# Side-chain substitutions in a nanobody directed at FlgN

The target is the flagellar protein FlgN from a Bdellovibrionales bacterium: MTGVLDLLIEKNHFLDKFLVLNEKEILNFLDGNFDNLDSFYNSREKILGILSEIDVKIEEESIFDLEESVVDSDTKKRVLKALDYKNELVTRILGQDLQILSLIETAKSNIIKELSGVKSTRKVLGAYKSGKNSKSEKINEKV

The starting binder is a 113-residue nanobody (VHH): QVQLQESGGGLVQPGGSLRLSCAASGTTFSFYTAGWYRQAPGKERELVASIGSLDYADYAESVEGRFTISRDNVKNTLYLQMNSLKPEDTAMYYCRDFFDDSWGQGTQVTVSS

The site on FlgN is helical. One stretch runs from His13 to Leu27, where nonpolar Leu19, Val20 and Leu21 lie among charged Asp16, Lys17, Glu23 and Lys24. A second includes Lys81, Tyr85, Glu88, Leu89 and Arg92. In the starting design, the binder's CDR1 and CDR3 loops meet the first stretch, while CDR2 reaches both.

All structures and binding outcomes here are computed predictions, with no affinity measurements behind them. Residues are numbered sequentially along each chain, without an antibody numbering scheme. Each variant is made from, and compared with, the baseline, meaning the best design up to that point.

## T33Y

With T33Y in CDR1, the nanobody is predicted to bind more tightly. Its Thr33 rests only against target Asp16, whereas Tyr33 keeps that contact and also packs against and hydrogen bonds to His13. The longer aromatic side chain, with its polar tip, probably suits a histidine that threonine does not reach.

Elsewhere, binder Tyr32 gains contact with Glu23 and binder Asp100 forms a salt bridge with Lys24. CDR2 gives up backbone hydrogen bonds to Tyr85 and Lys81 and a salt bridge to Arg78. T33Y enters the baseline.

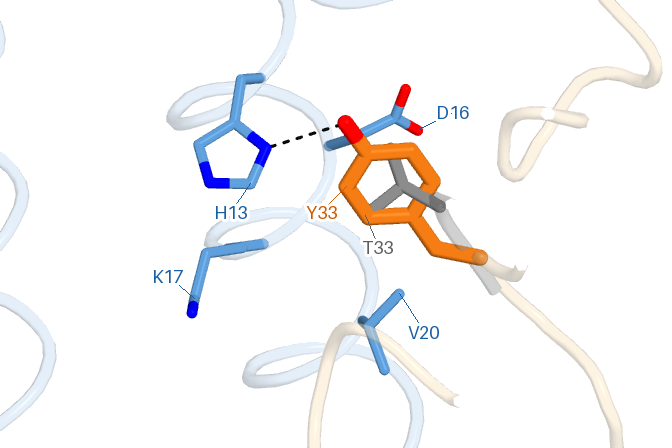
T33Y is shown with the old side chain in gray, the new one in orange, and target His13, Asp16, Lys17 and Val20 in blue. Dashes in these pictures mark polar contacts in a single prediction; the discussion ignores those that don't recur across predictions.

## Y32N and F99L

Combining Y32N in CDR1 with F99L in CDR3 gives a variant predicted to bind far more weakly. In the baseline, binder Tyr32 lies against target Val20, Glu23 and Lys24, and binder Phe99 against Val20, Leu21 and Lys24. The variant has no reliable placement on FlgN, so its contacts cannot be described. Less coverage around Val20 is a plausible cause, but the shares of the two substitutions are unresolved. Neither is kept.

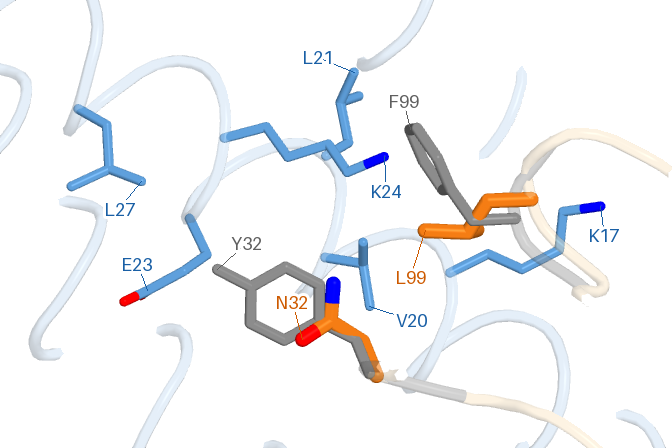
F99L and Y32N are overlaid on the earlier design's pose, near target Val20, Leu21, Glu23 and Lys24.

## Y33T and Y56G

Reverting position 33 with Y33T while introducing Y56G in CDR2 also yields much weaker predicted binding. The binder loses the ring that engages target His13 and Asp16, along with the Tyr56 ring that lies on target Lys81 and Tyr85. Glycine may also make the loop more flexible. No dependable complex emerges to distinguish these effects, and the baseline stands.

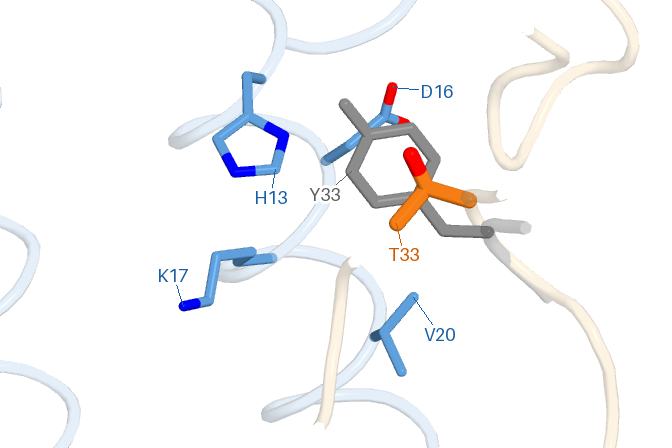
Y33T is shown beside target His13, Asp16, Lys17 and Val20.

## Y32N and S53T

The variant carrying Y32N and S53T is predicted to bind far more weakly. In the baseline, Ser53 of CDR2 hydrogen bonds to target Asp16 through both side chain and backbone, bonds to Tyr85 through its backbone, and packs against Leu19. Threonine retains the hydroxyl but adds a methyl group that could crowd this spot. The binding pose is uncertain, however, and the loss of binder Tyr32 could suffice to explain the result. The pair is discarded.

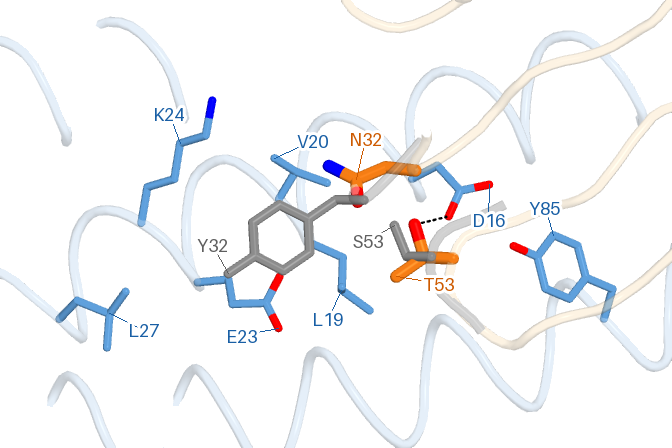
S53T and Y32N are shown with target Asp16, Leu19, Val20, Glu23, Lys24 and Tyr85.

## Y32N

On its own, Y32N is predicted to make the nanobody bind much more weakly, again without a well-defined pose. A short, polar amide probably cannot replace a ring that covers target Val20 and extends to Glu23 and Lys24. Because this substitution is enough to cause a large decline, the earlier pairs containing it say little about F99L or S53T. The baseline retains Tyr32.

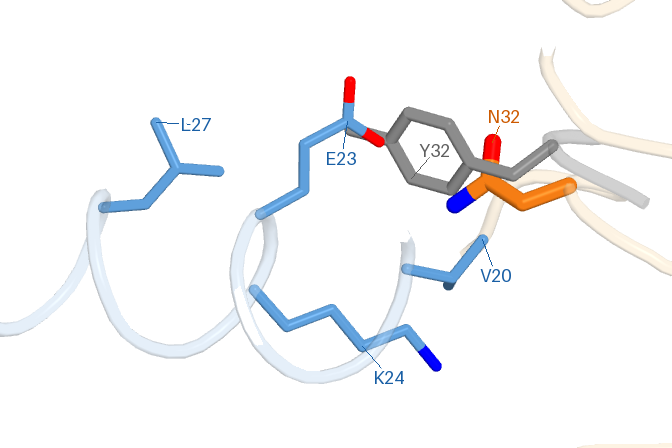
Y32N is shown next to target Val20, Glu23, Lys24 and Leu27.

## G52L and S53R

Predicted binding is far weaker when G52L and S53R are made together in CDR2. Binder Gly52 only grazes target Asp16 and Tyr85, while Ser53 hydrogen bonds to both. Arginine could in principle pair with Asp16, but two bulky side chains may keep the loop from approaching closely. The variant cannot be placed with confidence, so crowding remains an inference. Both substitutions are dropped.

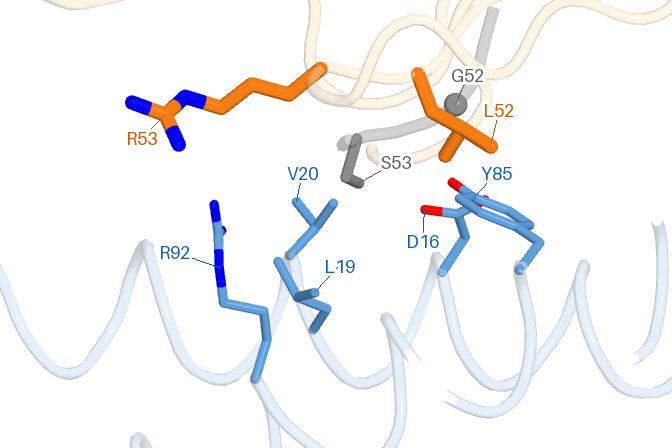
S53R and G52L are superimposed on the earlier design's pose, with target Asp16, Leu19, Val20, Tyr85 and Arg92.

## S30A

The S30A variant is predicted to bind more tightly. Neither serine nor alanine at this CDR1 position makes lasting contact with FlgN, so the effect appears indirect. The neighboring binder residue, Phe29, now packs against target Val20, Lys24 and Leu27. Meanwhile, binder Tyr32 loses Glu23 and Lys24, and Ser53 loses its backbone bond to Tyr85.

Alanine may favor a loop shape that brings the phenyl ring onto the target's nonpolar side chains and the hydrocarbon stem of Lys24. S30A joins T33Y in the baseline.

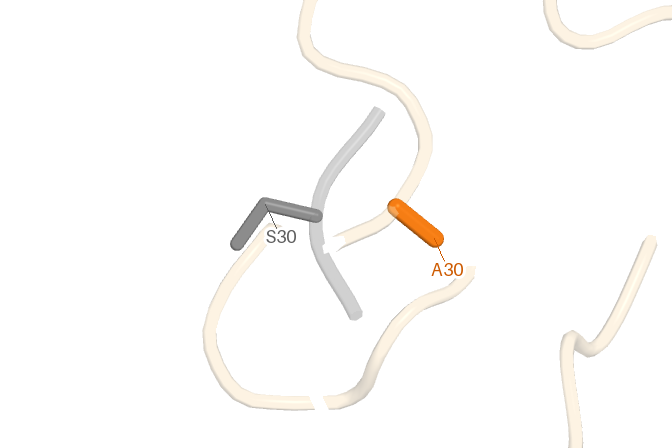
S30A is shown alone, with no target residue near enough to be drawn.

## Y33T

Y33T, now the only substitution, is predicted to make the binder bind more weakly. Tyr33 hydrogen bonds to target His13 and packs against His13, Asp16 and Lys17, but Thr33 retains only Asp16. CDR2 regains backbone bonds to Tyr85 and contact with Lys81, while losing contacts with Leu19 and Glu88. The result supports the value of a long aromatic side chain here, and Tyr33 stays.

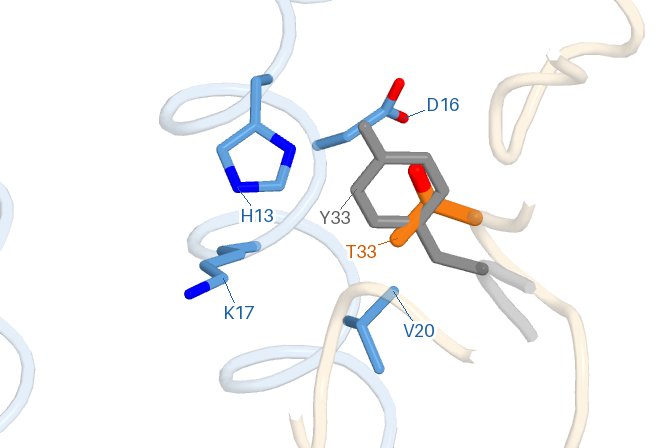
The Y33T reversion is shown with target His13, Asp16, Lys17 and Val20.

## F29S, Y32G and F99W

Together, F29S, Y32G and F99W produce a nanobody predicted to bind far more weakly. All three original binder rings touch target Val20, with Phe29 also covering Lys24 and Leu27, and Phe99 covering Leu21 and Lys24. The variant removes two rings and enlarges the third, and no credible pose results. Lost nonpolar packing is a likely cause, although no single substitution can be blamed. The baseline is unchanged.

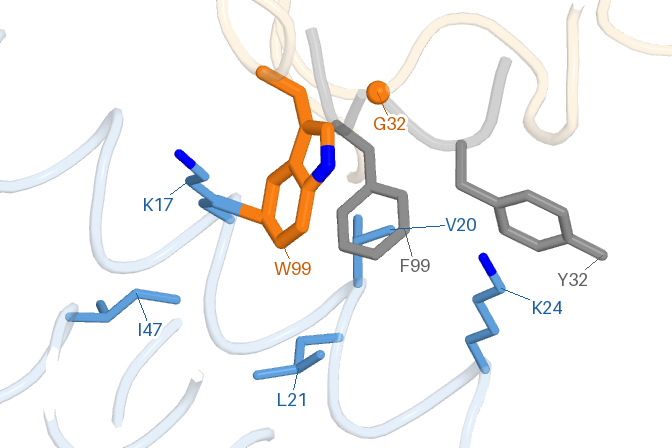
F99W and Y32G are shown with target Lys17, Val20, Leu21, Lys24 and Ile47.

## F29D, Y33N and F99M

The combination of F29D, Y33N and F99M is likewise predicted to bind much more weakly. Binder Asp29 forms a salt bridge with target Lys24, in place of the Phe29 packing on Val20, Lys24 and Leu27. Asn33 hydrogen bonds to the side chain and backbone of His13 and still touches Asp16, but no longer packs against His13 or Lys17. Met99 lies against Lys17 and Val20, leaving Leu21 and Lys24. CDR2 shifts its contacts as it does with Y33T alone.

The new polar interactions apparently do not repay the lost ring packing, perhaps because water competes for exposed polar groups. None of the three is retained.

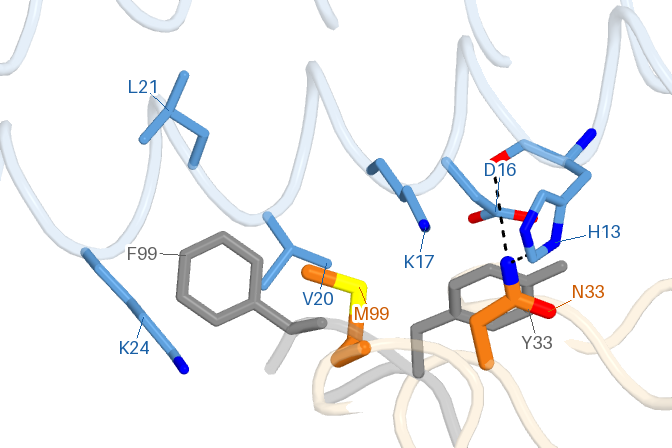
Y33N and F99M are shown among target His13, Asp16, Lys17, Val20, Leu21 and Lys24.

## F29S, S53T and F98Y

Much weaker binding is predicted for F29S with S53T and F98Y. Serine is too small to span target Val20, Lys24 and Leu27 as Phe29 does, and threonine adds a branch beside Asp16 and Leu19. F98Y puts a hydroxyl on a CDR3 ring that only brushes His13 and Lys17. With the pose unresolved, contacts cannot apportion the loss, and the variant is set aside.

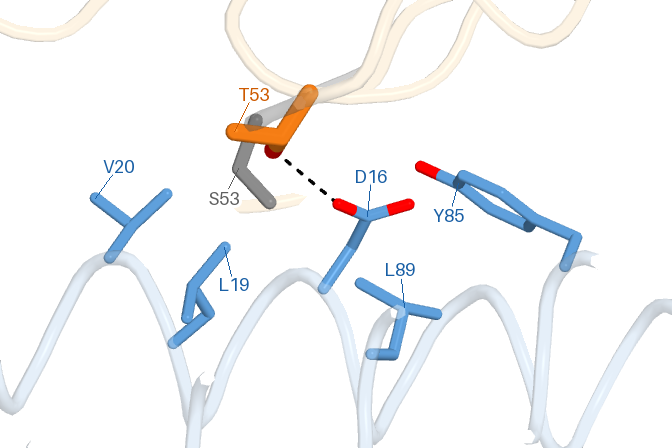
S53T is shown with target Asp16, Leu19, Val20, Tyr85 and Leu89.

## L54P

After the single substitution L54P, the nanobody is predicted to bind far more weakly. Leu54 of CDR2 bridges both stretches of the site, packing against target Leu19, Tyr85, Glu88, Leu89 and Arg92. Proline has less reach, restricts the backbone and lacks an amide hydrogen, any of which could disturb this fit. No trustworthy pose is obtained, and Leu54 remains.

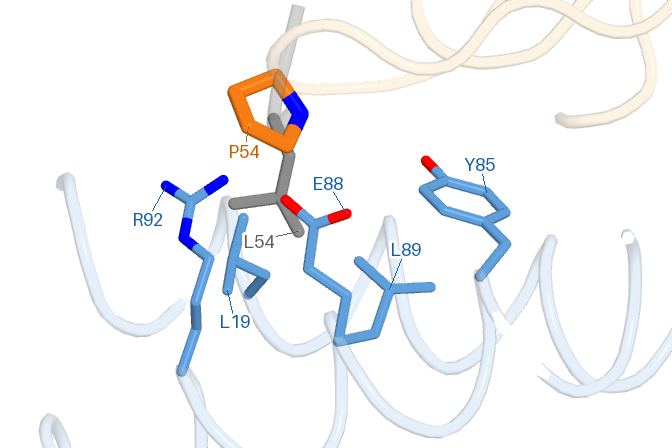
L54P is shown with target Leu19, Tyr85, Glu88, Leu89 and Arg92.

## Y32W and A57I

The variant with Y32W and A57I is predicted to bind more tightly. Binder Tyr32 touches only target Val20 in the baseline, while the broader Trp32 also reaches Glu23. In CDR2, Ala57 has no consistent contact and Ile57 just skims Lys81. The backbones of binder Ser53 and Leu54 regain hydrogen bonds to Tyr85, and Tyr56 trades Glu88 for Lys81.

A benefit from the larger ring would fit the Y32N result, but neither substitution is tested alone. Both enter the baseline.

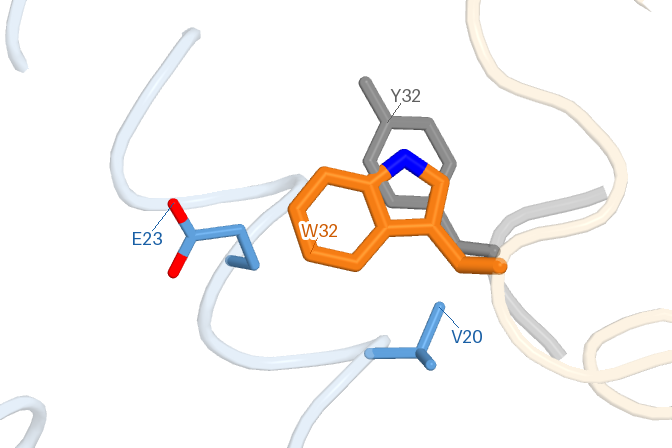
Y32W is shown beside target Val20 and Glu23.

## F29S and F98W

Pairing F29S with F98W gives a binder predicted to bind far more weakly. Phe29 covers target Val20, Glu23, Lys24 and Leu27, whereas Ser29 makes only glancing contact with Lys24. Trp98 packs against His13 just as Phe98 does. The binder also loses Tyr33 packing and an Asp101 salt bridge, both with Lys17, and the Leu54 backbone bond to Tyr85.

The contacts point toward position 29, consistent with the other variants lacking that ring, though F98W may contribute. The baseline keeps both phenylalanines.

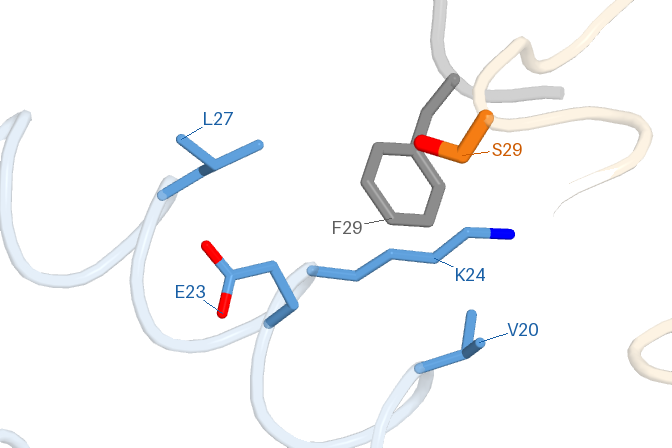
F29S is shown with target Val20, Glu23, Lys24 and Leu27.

## Y56N, F98I and F99Y

Tighter binding is predicted when Y56N, F98I and F99Y are combined. Binder Asn56 keeps contact with target Tyr85 but releases Lys81, which now forms a backbone hydrogen bond with binder Ile57 and a salt bridge with binder Asp58. The smaller residue may make room for these interactions.

In CDR3, Ile98 only lightly touches His13 and Lys17, where Phe98 packs against His13. Tyr99 preserves ring packing on Val20 and Leu21 and exchanges Lys24 for Lys17. Binder Trp32 gains Leu19, while Asp101 loses its salt bridge to Lys17. The individual contributions are unknown, and all three substitutions are kept.

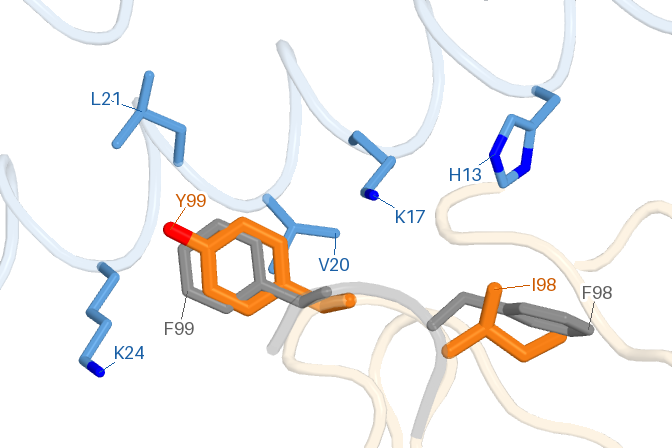
F99Y and F98I are shown with target His13, Lys17, Val20, Leu21 and Lys24.

## The resulting design

The best design carries S30A, Y32W, T33Y, Y56N, A57I, F98I and F99Y: QVQLQESGGGLVQPGGSLRLSCAASGTTFAFWYAGWYRQAPGKERELVASIGSLDNIDYAESVEGRFTISRDNVKNTLYLQMNSLKPEDTAMYYCRDIYDDSWGQGTQVTVSS

It is predicted to bind far more tightly than the starting nanobody, and its interface is modelled with confidence.

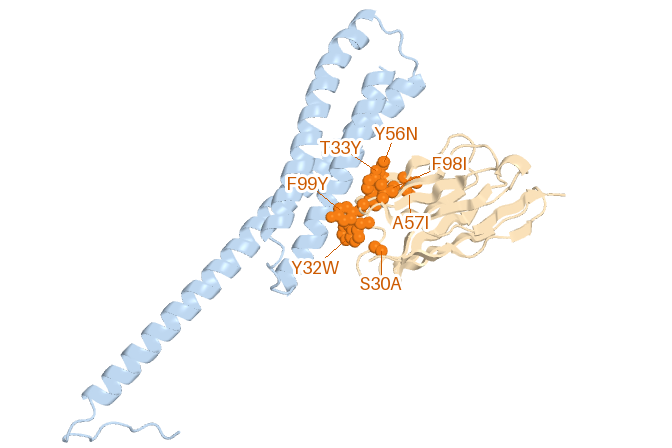
The final complex is shown with FlgN in pale blue, the nanobody in pale orange, and side chains that differ from the start as orange spheres.

## What the predictions favor at this site

The predictions favor aromatic coverage around target Val20, supplied by binder Phe29, Trp32 and Tyr99, which together also reach Leu19, Leu21 and Leu27. Binder position 33 is best served by tyrosine, which both packs against and hydrogen bonds to target His13. Alanine is preferred over serine at position 30, probably through loop shape.

In CDR2, the favored arrangement has a small Gly52, Ser53 hydrogen bonded to target Asp16, and nonpolar Leu54 set among Leu19, Tyr85 and Leu89. The Ile57 backbone and acidic Asp58 engage target Lys81. Binder positions 56 and 98 can do without rings, at least in the final combination.

The clearest substitutions to avoid are asparagine at 32, threonine at 33 and proline at 54. Small polar or acidic residues at 29, threonine at 53 and bulky residues at 52 and 53 also look unfavorable, though they are tested only in combinations. Despite the site's many charges, the predictions favor adding polar interactions where they leave the aromatic packing around Val20 intact.